The target is the transcriptional regulator MntR.

Target sequence: MIHESGEDYLETILLLQNETGSVRSIDIARKLGYTKASISRAMSILKKSEYIVIDGEGQIILTEKGLHKAKDVYERHQLITTYLVSALGVSMETASEDACRIEHVISEESFEKIKKYVNSL

Starting binder sequence: SLAGLSPEERAAAKRAAKREFVRRMFEYFDRHPEGILFPKSKTASKEEKREYFAGMEQILADYKAALAQ

Predicted complex (target, then binder):
Amino acid sequence: MIHESGEDYLETILLLQNETGSVRSIDIARKLGYTKASISRAMSILKKSEYIVIDGEGQIILTEKGLHKAKDVYERHQLITTYLVSALGVSMETASEDACRIEHVISEESFEKIKKYVNSL
Amino acid sequence: SLAGLSPEERAAAKRAAKREFVRRMFEYFDRHPEGILFPKSKTASKEEKREYFAGMEQILADYKAALAQ
Repeated sequence: MIHESGEDYLETILLLQNETGSVRSIDIARKLGYTKASISRAMSILKKSEYIVIDGEGQIILTEKGLHKAKDVYERHQLITTYLVSALGVSMETASEDACRIEHVISEESFEKIKKYVNSL
Repeated sequence: SLAGLSPEERAAAKRAAKREFVRRMFEYFDRHPEGILFPKSKTASKEEKREYFAGMEQILADYKAALAQ
């Protein structure tokens, strides 16, 4: 199991891959505004956990496991944001900020209830 | 307008408004996949964040208008 920041990095890698076709540690650091040292440490952890591989040129590539996790967390963001606004009346910016935290820690049971609520409309 | 509708008809109209809100939210996410990073990034453009959330707030405003009958 990886920390919340690890899942944020996986999402960021997925988005950068879709934007530019290639991803290096500096691209992630620039996109998020983090230090290169922090990114390097995070990539080492993700590599050890088999979410990414890093090729001989330093390109970061999502494994099948990493891609699945990135897409899963992205879907959680979408559904939780929509739920907080539609069910609870939270503003869009607050809902998006809260969703960024909740998406990493919510149980599958709670998330499935949220998904059912949003999809039953 | 919702004025003059039965309780059942008003409930159906509100459900339809909610369905449209959800449809527009997911369509917006698909068009702006980078928006998920704006709360997470320390260097995101202030203008890009403002435009992104302004677009989402318009979807919400339309939904609230549909309910305010």

All structures and binding changes described here are computational predictions, and none is confirmed by measurement.

Binder Ser41, in a loop, hydrogen-bonds to the backbone of target Lys31 and rests against Leu32. Does p.Ser41Met give MntR a stronger partner than the incumbent, the best design so far?

Result: No, a predicted equivalent, and only improvements are carried forward. Methionine contacts both target residues, perhaps offsetting the lost hydrogen bond.

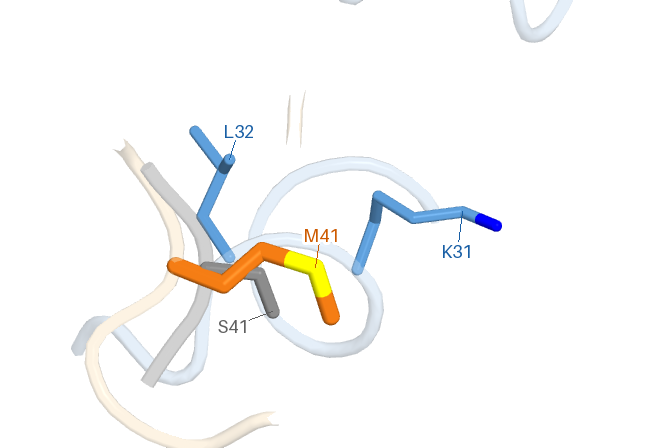
The p.Ser41Met site by target Lys31 and Leu32, with the old side chain gray, the new orange and target residues blue. The close-ups each come from a single predicted structure, whose polar contacts are dashed; the text follows the consensus of the predictions, so the two can differ.

Binder Asp30 in helix 1 grazes target Gln78, while Leu37 in helix 2 lies against target Thr12, Leu15 and Lys31. Is p.Asp30Leu with p.Leu37Tyr a gain-of-affinity combination?

Result: No, predicted affinity falls. The mutant has no reliable pose, so contacts cannot explain why.

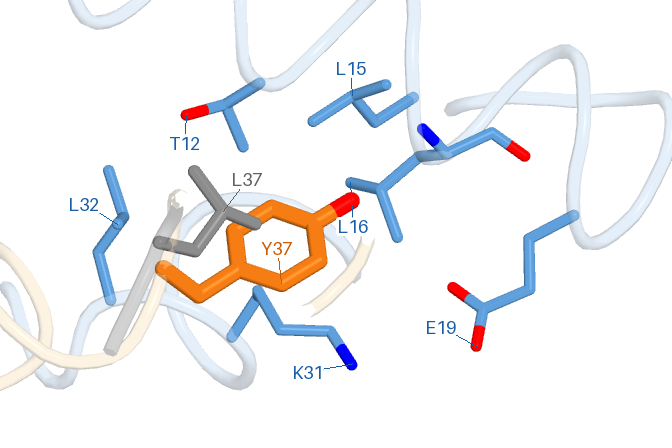
The p.Leu37Tyr site near target Thr12, Leu15 and Lys31.

Binder Arg15 in helix 1 makes no lasting target contact. What happens to binding with p.Arg15Lys?

Result: Predicted binding stays about level. Lysine keeps the charge and only brushes target Ser120, suggesting a peripheral position.

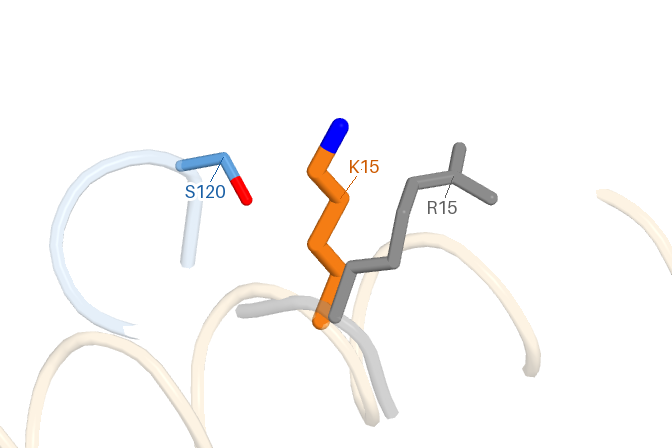
The p.Arg15Lys site near target Ser120.

Binder Lys18 in helix 1 hydrogen-bonds to target Tyr117 and touches Leu121. Binder Ile36 in helix 2 meets target Tyr74 and His77. What is the expected effect of p.Lys18Leu with p.Ile36Lys?

Result: They are expected to diminish binding. Leu18 loses the hydrogen bond. Lys36 forms salt bridges with target Asp8, Glu11 and Glu103, but binder Lys40 loses its bridges to the last two. The lysines may compete, although either mutation could be responsible.

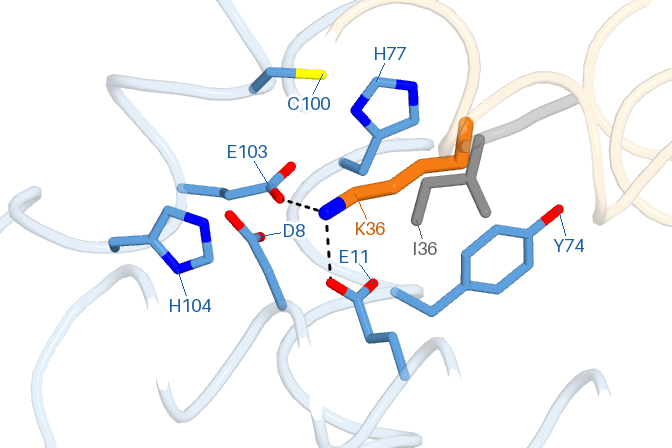
The p.Ile36Lys site with target Asp8, Glu11, Tyr74, His77 and Glu103.

In helix 3, binder Glu57 touches target Met92 and hydrogen-bonds to its backbone, while binder Leu60 contacts target Val85. Does p.Glu57Tyr with p.Leu60Trp weaken binding?

Result: Yes, in the model. Trp60 reaches both Val85 and Met92, but Tyr57 hardly meets Met92. The added bulk may not repay the lost hydrogen bond.

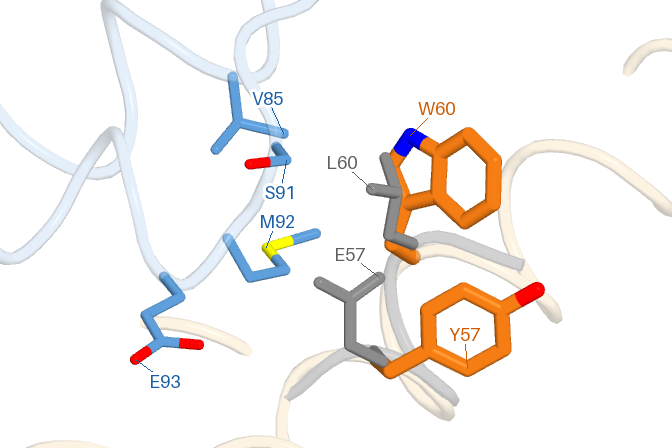
The p.Glu57Tyr and p.Leu60Trp sites near target Val85 and Met92.

Binder Phe26 in helix 1 sits against target Gln78, Leu79 and Thr82, while Phe38 in helix 2 has no persistent target contact. Does p.Phe26Lys with p.Phe38Leu make a stronger partner?

Result: Yes, a stronger predicted partner, which becomes the incumbent. Neither new residue holds a target contact, and binder Lys18 shifts its hydrogen bond to the backbone of target Tyr117. The contacts do not explain the gain or assign it to either mutation.

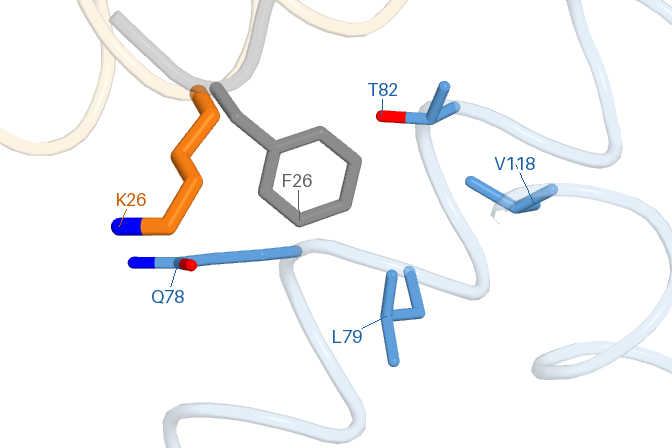
The p.Phe26Lys site near target Gln78, Leu79 and Thr82.

Binder Val22 in helix 1 touches target Val118. Is p.Val22Leu a gain-of-affinity substitution?

Result: No, it reduces predicted affinity. Leucine still meets Val118, but binder Phe21 loses target Val85, so the longer side chain may nudge the helix away.

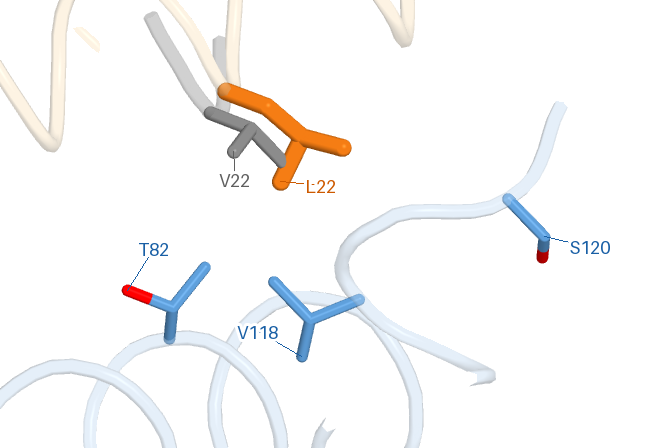
The p.Val22Leu site near target Thr82 and Val118.

Binder Leu37 contacts target Thr12, Leu15 and Lys31, and binder Glu57 bonds to the target's Met92 backbone. What happens with p.Leu37His and p.Glu57Gln?

Result: Binding probably deteriorates, the model suggests. His37 trades leucine's partners for target Glu11, and Gln57 only skims Met92. Losing either the nonpolar fit or the hydrogen bond could account for it.

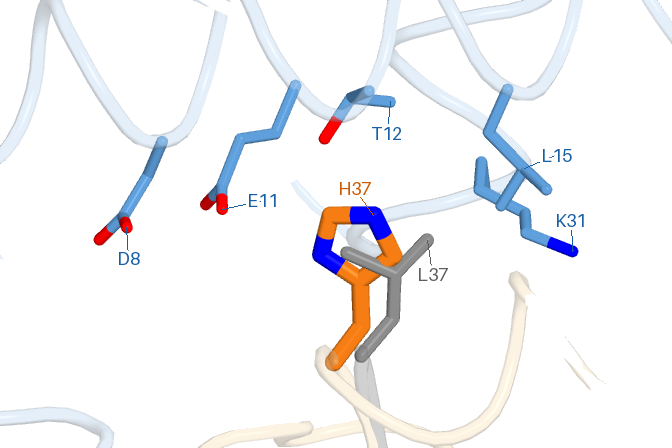
The p.Leu37His site near target Glu11, Thr12, Leu15 and Lys31.

Binder Lys40 in helix 2 forms salt bridges with target Asp8, Glu11 and Glu103 and touches Cys100. What effect is expected from p.Lys40His?

Result: It is expected to diminish binding. Histidine retains only Cys100. Shorter and mostly neutral, it probably cannot satisfy this acidic cluster.

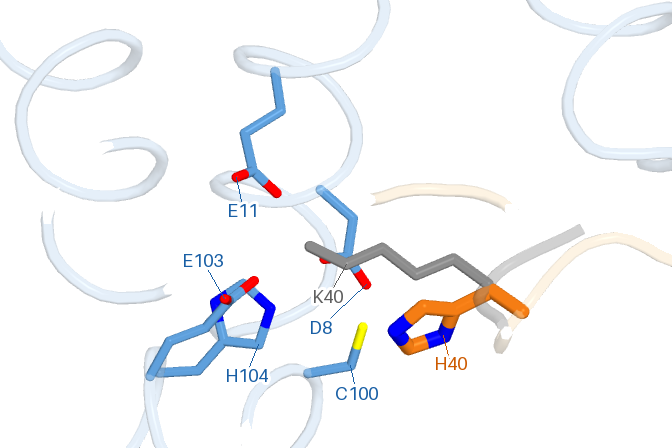
The p.Lys40His site with target Asp8, Glu11, Cys100 and Glu103.

Binder Met25 in helix 1 touches target Met92. Binder Lys42, in a loop, shares a backbone hydrogen bond with target Leu32 and lies along Gly33 and Tyr34. Does p.Met25Leu with p.Lys42Val weaken binding?

Result: Yes, the predicted loss is large. Leu25 adds target Thr82, but Val42 loses Tyr34 and bonds instead to target Lys31, whose backbone bond to binder Ser41 disappears. This shifted loop pairing may be the cost, though neither mutation is tested alone.

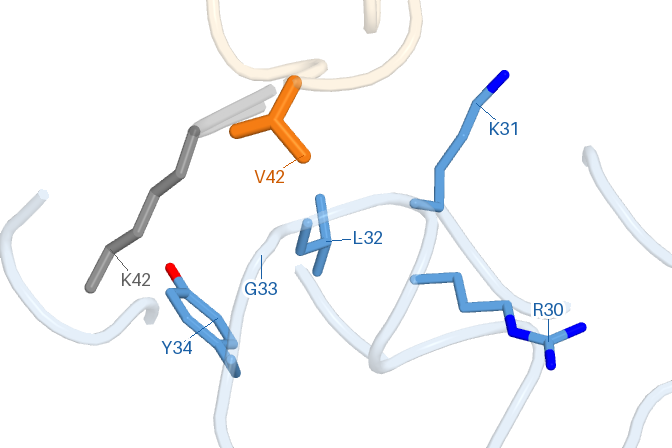
The p.Lys42Val site along target Lys31, Leu32, Gly33 and Tyr34.

Binder Lys18 now hydrogen-bonds to target Ser120 and the Tyr117 backbone. Does p.Lys18Ile give MntR a stronger partner?

Result: No, a much weaker one by prediction. Isoleucine touches only target Leu121, and binder Glu57 loses target Met92, despite new hydrogen bonds elsewhere. As with leucine earlier, a nonpolar side chain seems unable to replace lysine's hydrogen-bonding tip.

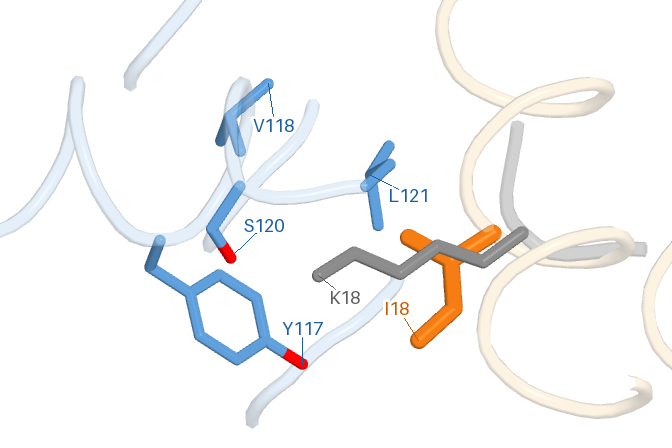
The p.Lys18Ile site near target Tyr117, Ser120 and Leu121.

Binder Glu34, in a loop, lies near the like-charged target Glu19. Binder Ile36 contacts target Glu11, Leu15, Tyr74 and His77. Is p.Glu34His with p.Ile36Val a gain-of-affinity combination?

Result: Yes, predicted affinity improves, and this mutant becomes the incumbent. His34 nestles against target Leu15, Glu19 and Lys31, hydrogen-bonding to Lys31 and the Leu15 backbone. Val36 keeps all its predecessor's partners except Leu15. Replacing repulsion with hydrogen bonds plausibly helps, but the two mutations' shares are unknown.

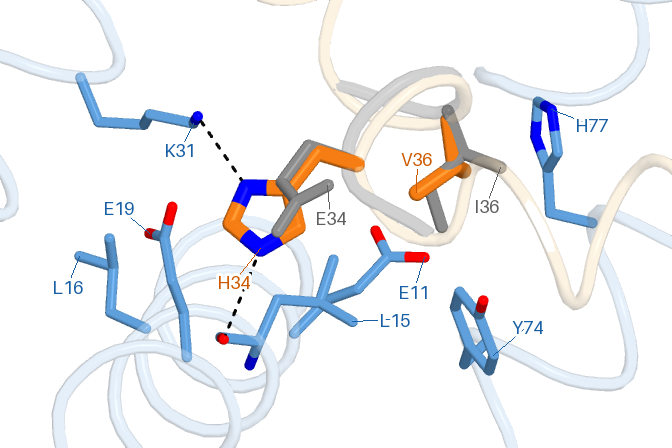
The p.Glu34His and p.Ile36Val sites with target Leu15, Glu19, Lys31, Tyr74 and His77.

Binder Lys40 still bridges target Asp8, Glu11 and Glu103. What happens with p.Lys40Gln?

Result: Predicted binding deteriorates. Glutamine touches target Asp8 and Leu32 but forms no salt bridges, suggesting that polarity cannot substitute for charge.

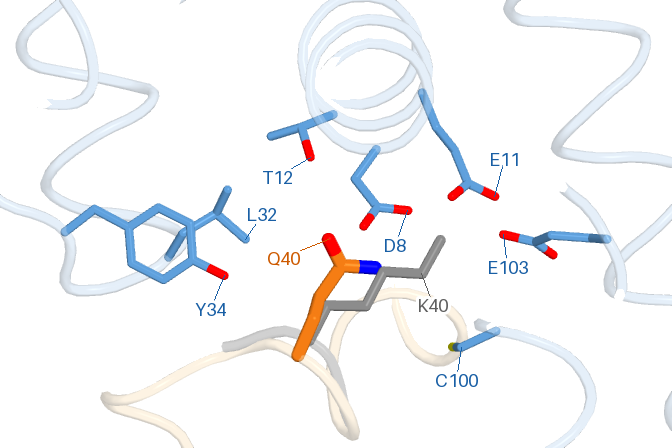
The p.Lys40Gln site near target Asp8, Glu11, Leu32 and Glu103.

Binder Leu37 still meets target Thr12, Leu15 and Lys31, and binder Glu57 holds target Met92. What should be expected of p.Leu37Gly with p.Glu57Thr?

Result: Binding is expected to diminish sharply, and no dependable pose emerges. Glycine removes the packing side chain and may loosen helix 2, while threonine may be too short to reach Met92.

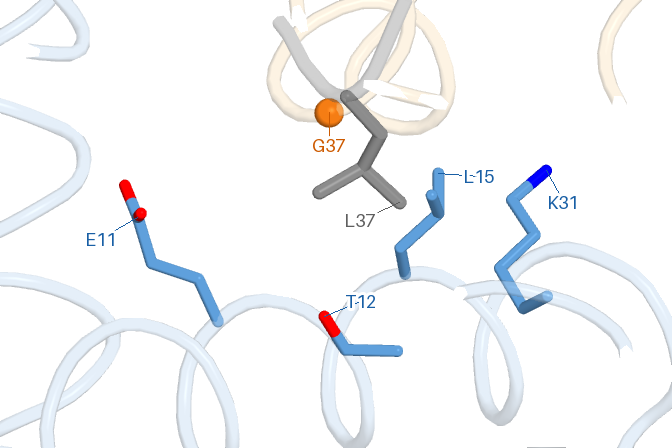
The p.Leu37Gly site near target Thr12, Leu15 and Lys31.

In the binder's loop, Pro33 makes a backbone hydrogen bond to target Tyr74, and His34 bonds to target Leu15 and Lys31. Does p.Pro33Phe with p.His34Arg weaken binding?

Result: Yes, greatly, according to the prediction. Phe33 leaves Tyr74 for target Leu15, Asn18 and Glu19. Arg34 gains a salt bridge with Glu19 but loses histidine's hydrogen bonds and approaches the positive Lys31. Repulsion, the loss of proline's rigidity, or both may contribute.

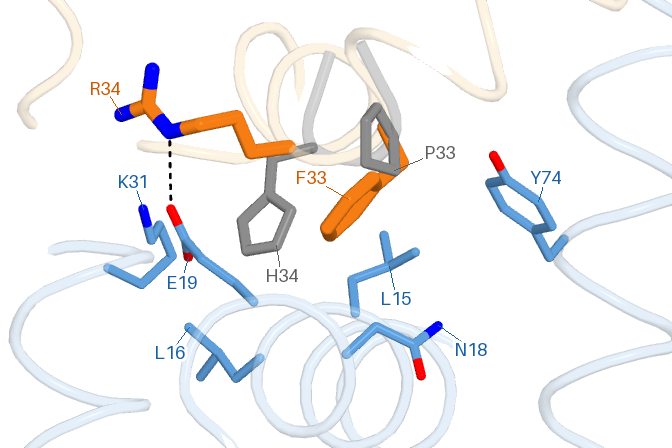
The p.Pro33Phe and p.His34Arg sites with target Leu15, Asn18, Glu19, Lys31 and Tyr74.

Binder Phe21 in helix 1 rests on target Val85, Ser86 and Met92. Does p.Phe21Met make a stronger partner than the incumbent?

Result: Yes, it is predicted to, and it takes over. Methionine keeps Val85 and Ser86, and binder Lys18 now hydrogen-bonds to the target's Ser86 backbone and Tyr117 side chain. A slimmer, flexible residue may let the helix settle more favorably.

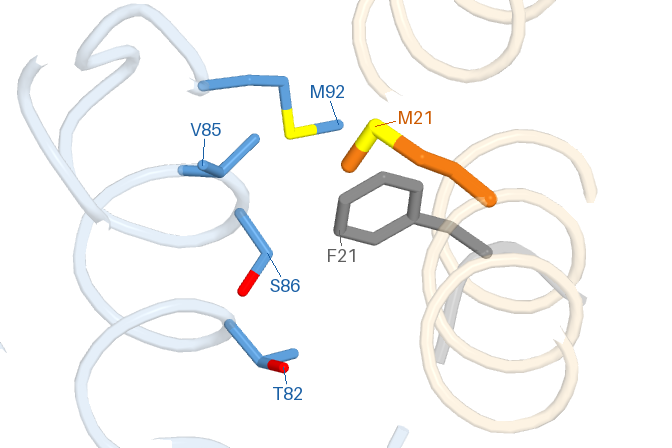
The p.Phe21Met site with target Val85, Ser86 and Met92.

Binder Lys40 pairs with target Asp8, Glu11 and Glu103, and binder Ile59 in helix 3 touches target Met92. Is p.Lys40Ala with p.Ile59Asn a gain-of-affinity combination?

Result: No, predicted affinity drops steeply, and the pose is uncertain. Alanine cannot form salt bridges and polar asparagine is a poor match for methionine, so both may contribute.

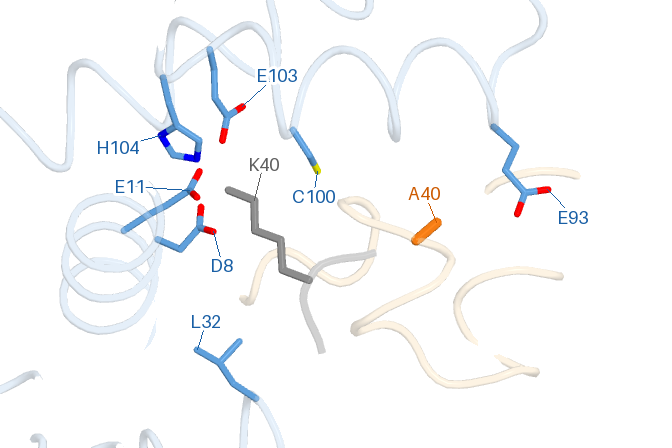
The p.Lys40Ala mutant overlaid on the incumbent's pose, near target Asp8, Glu11 and Glu103.

The best design carries p.Phe21Met, p.Phe26Lys, p.Glu34His, p.Ile36Val and p.Phe38Leu. It has a confidently modelled interface and is predicted to bind far better than the start.

Final binder sequence: SLAGLSPEERAAAKRAAKREMVRRMKEYFDRHPHGVLLPKSKTASKEEKREYFAGMEQILADYKAALAQ

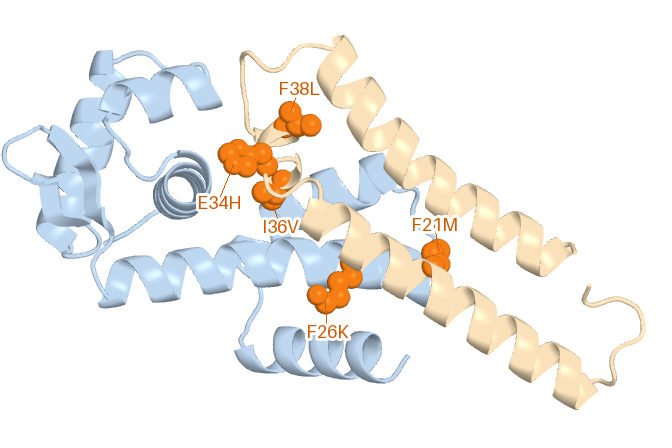
The final complex, with the target pale blue, the binder pale orange and changed side chains as orange spheres.

For MntR, the predictions favor lysine at binder position 40, facing the target's acidic Asp8, Glu11 and Glu103, and hydrogen-bonding lysine at 18, near target Tyr117. They favor flexible methionine at 21, against target Val85 and Ser86, and compact valine at 22.

Evidence from paired mutations is less direct. It favors binder Leu37 against target Thr12 and Leu15, His34 between target Glu19 and Lys31, and Pro33 and Val36 by target Tyr74. It also supports keeping the backbone pairing of binder Lys42 with target Leu32, and surrounding target Met92 with nonpolar binder residues while Glu57 bonds to its backbone.

The predictions disfavor neutral residues at binder position 40, nonpolar ones at 18 and extra bulk at 22, and they suggest avoiding a rival lysine at 36 or arginine at 34.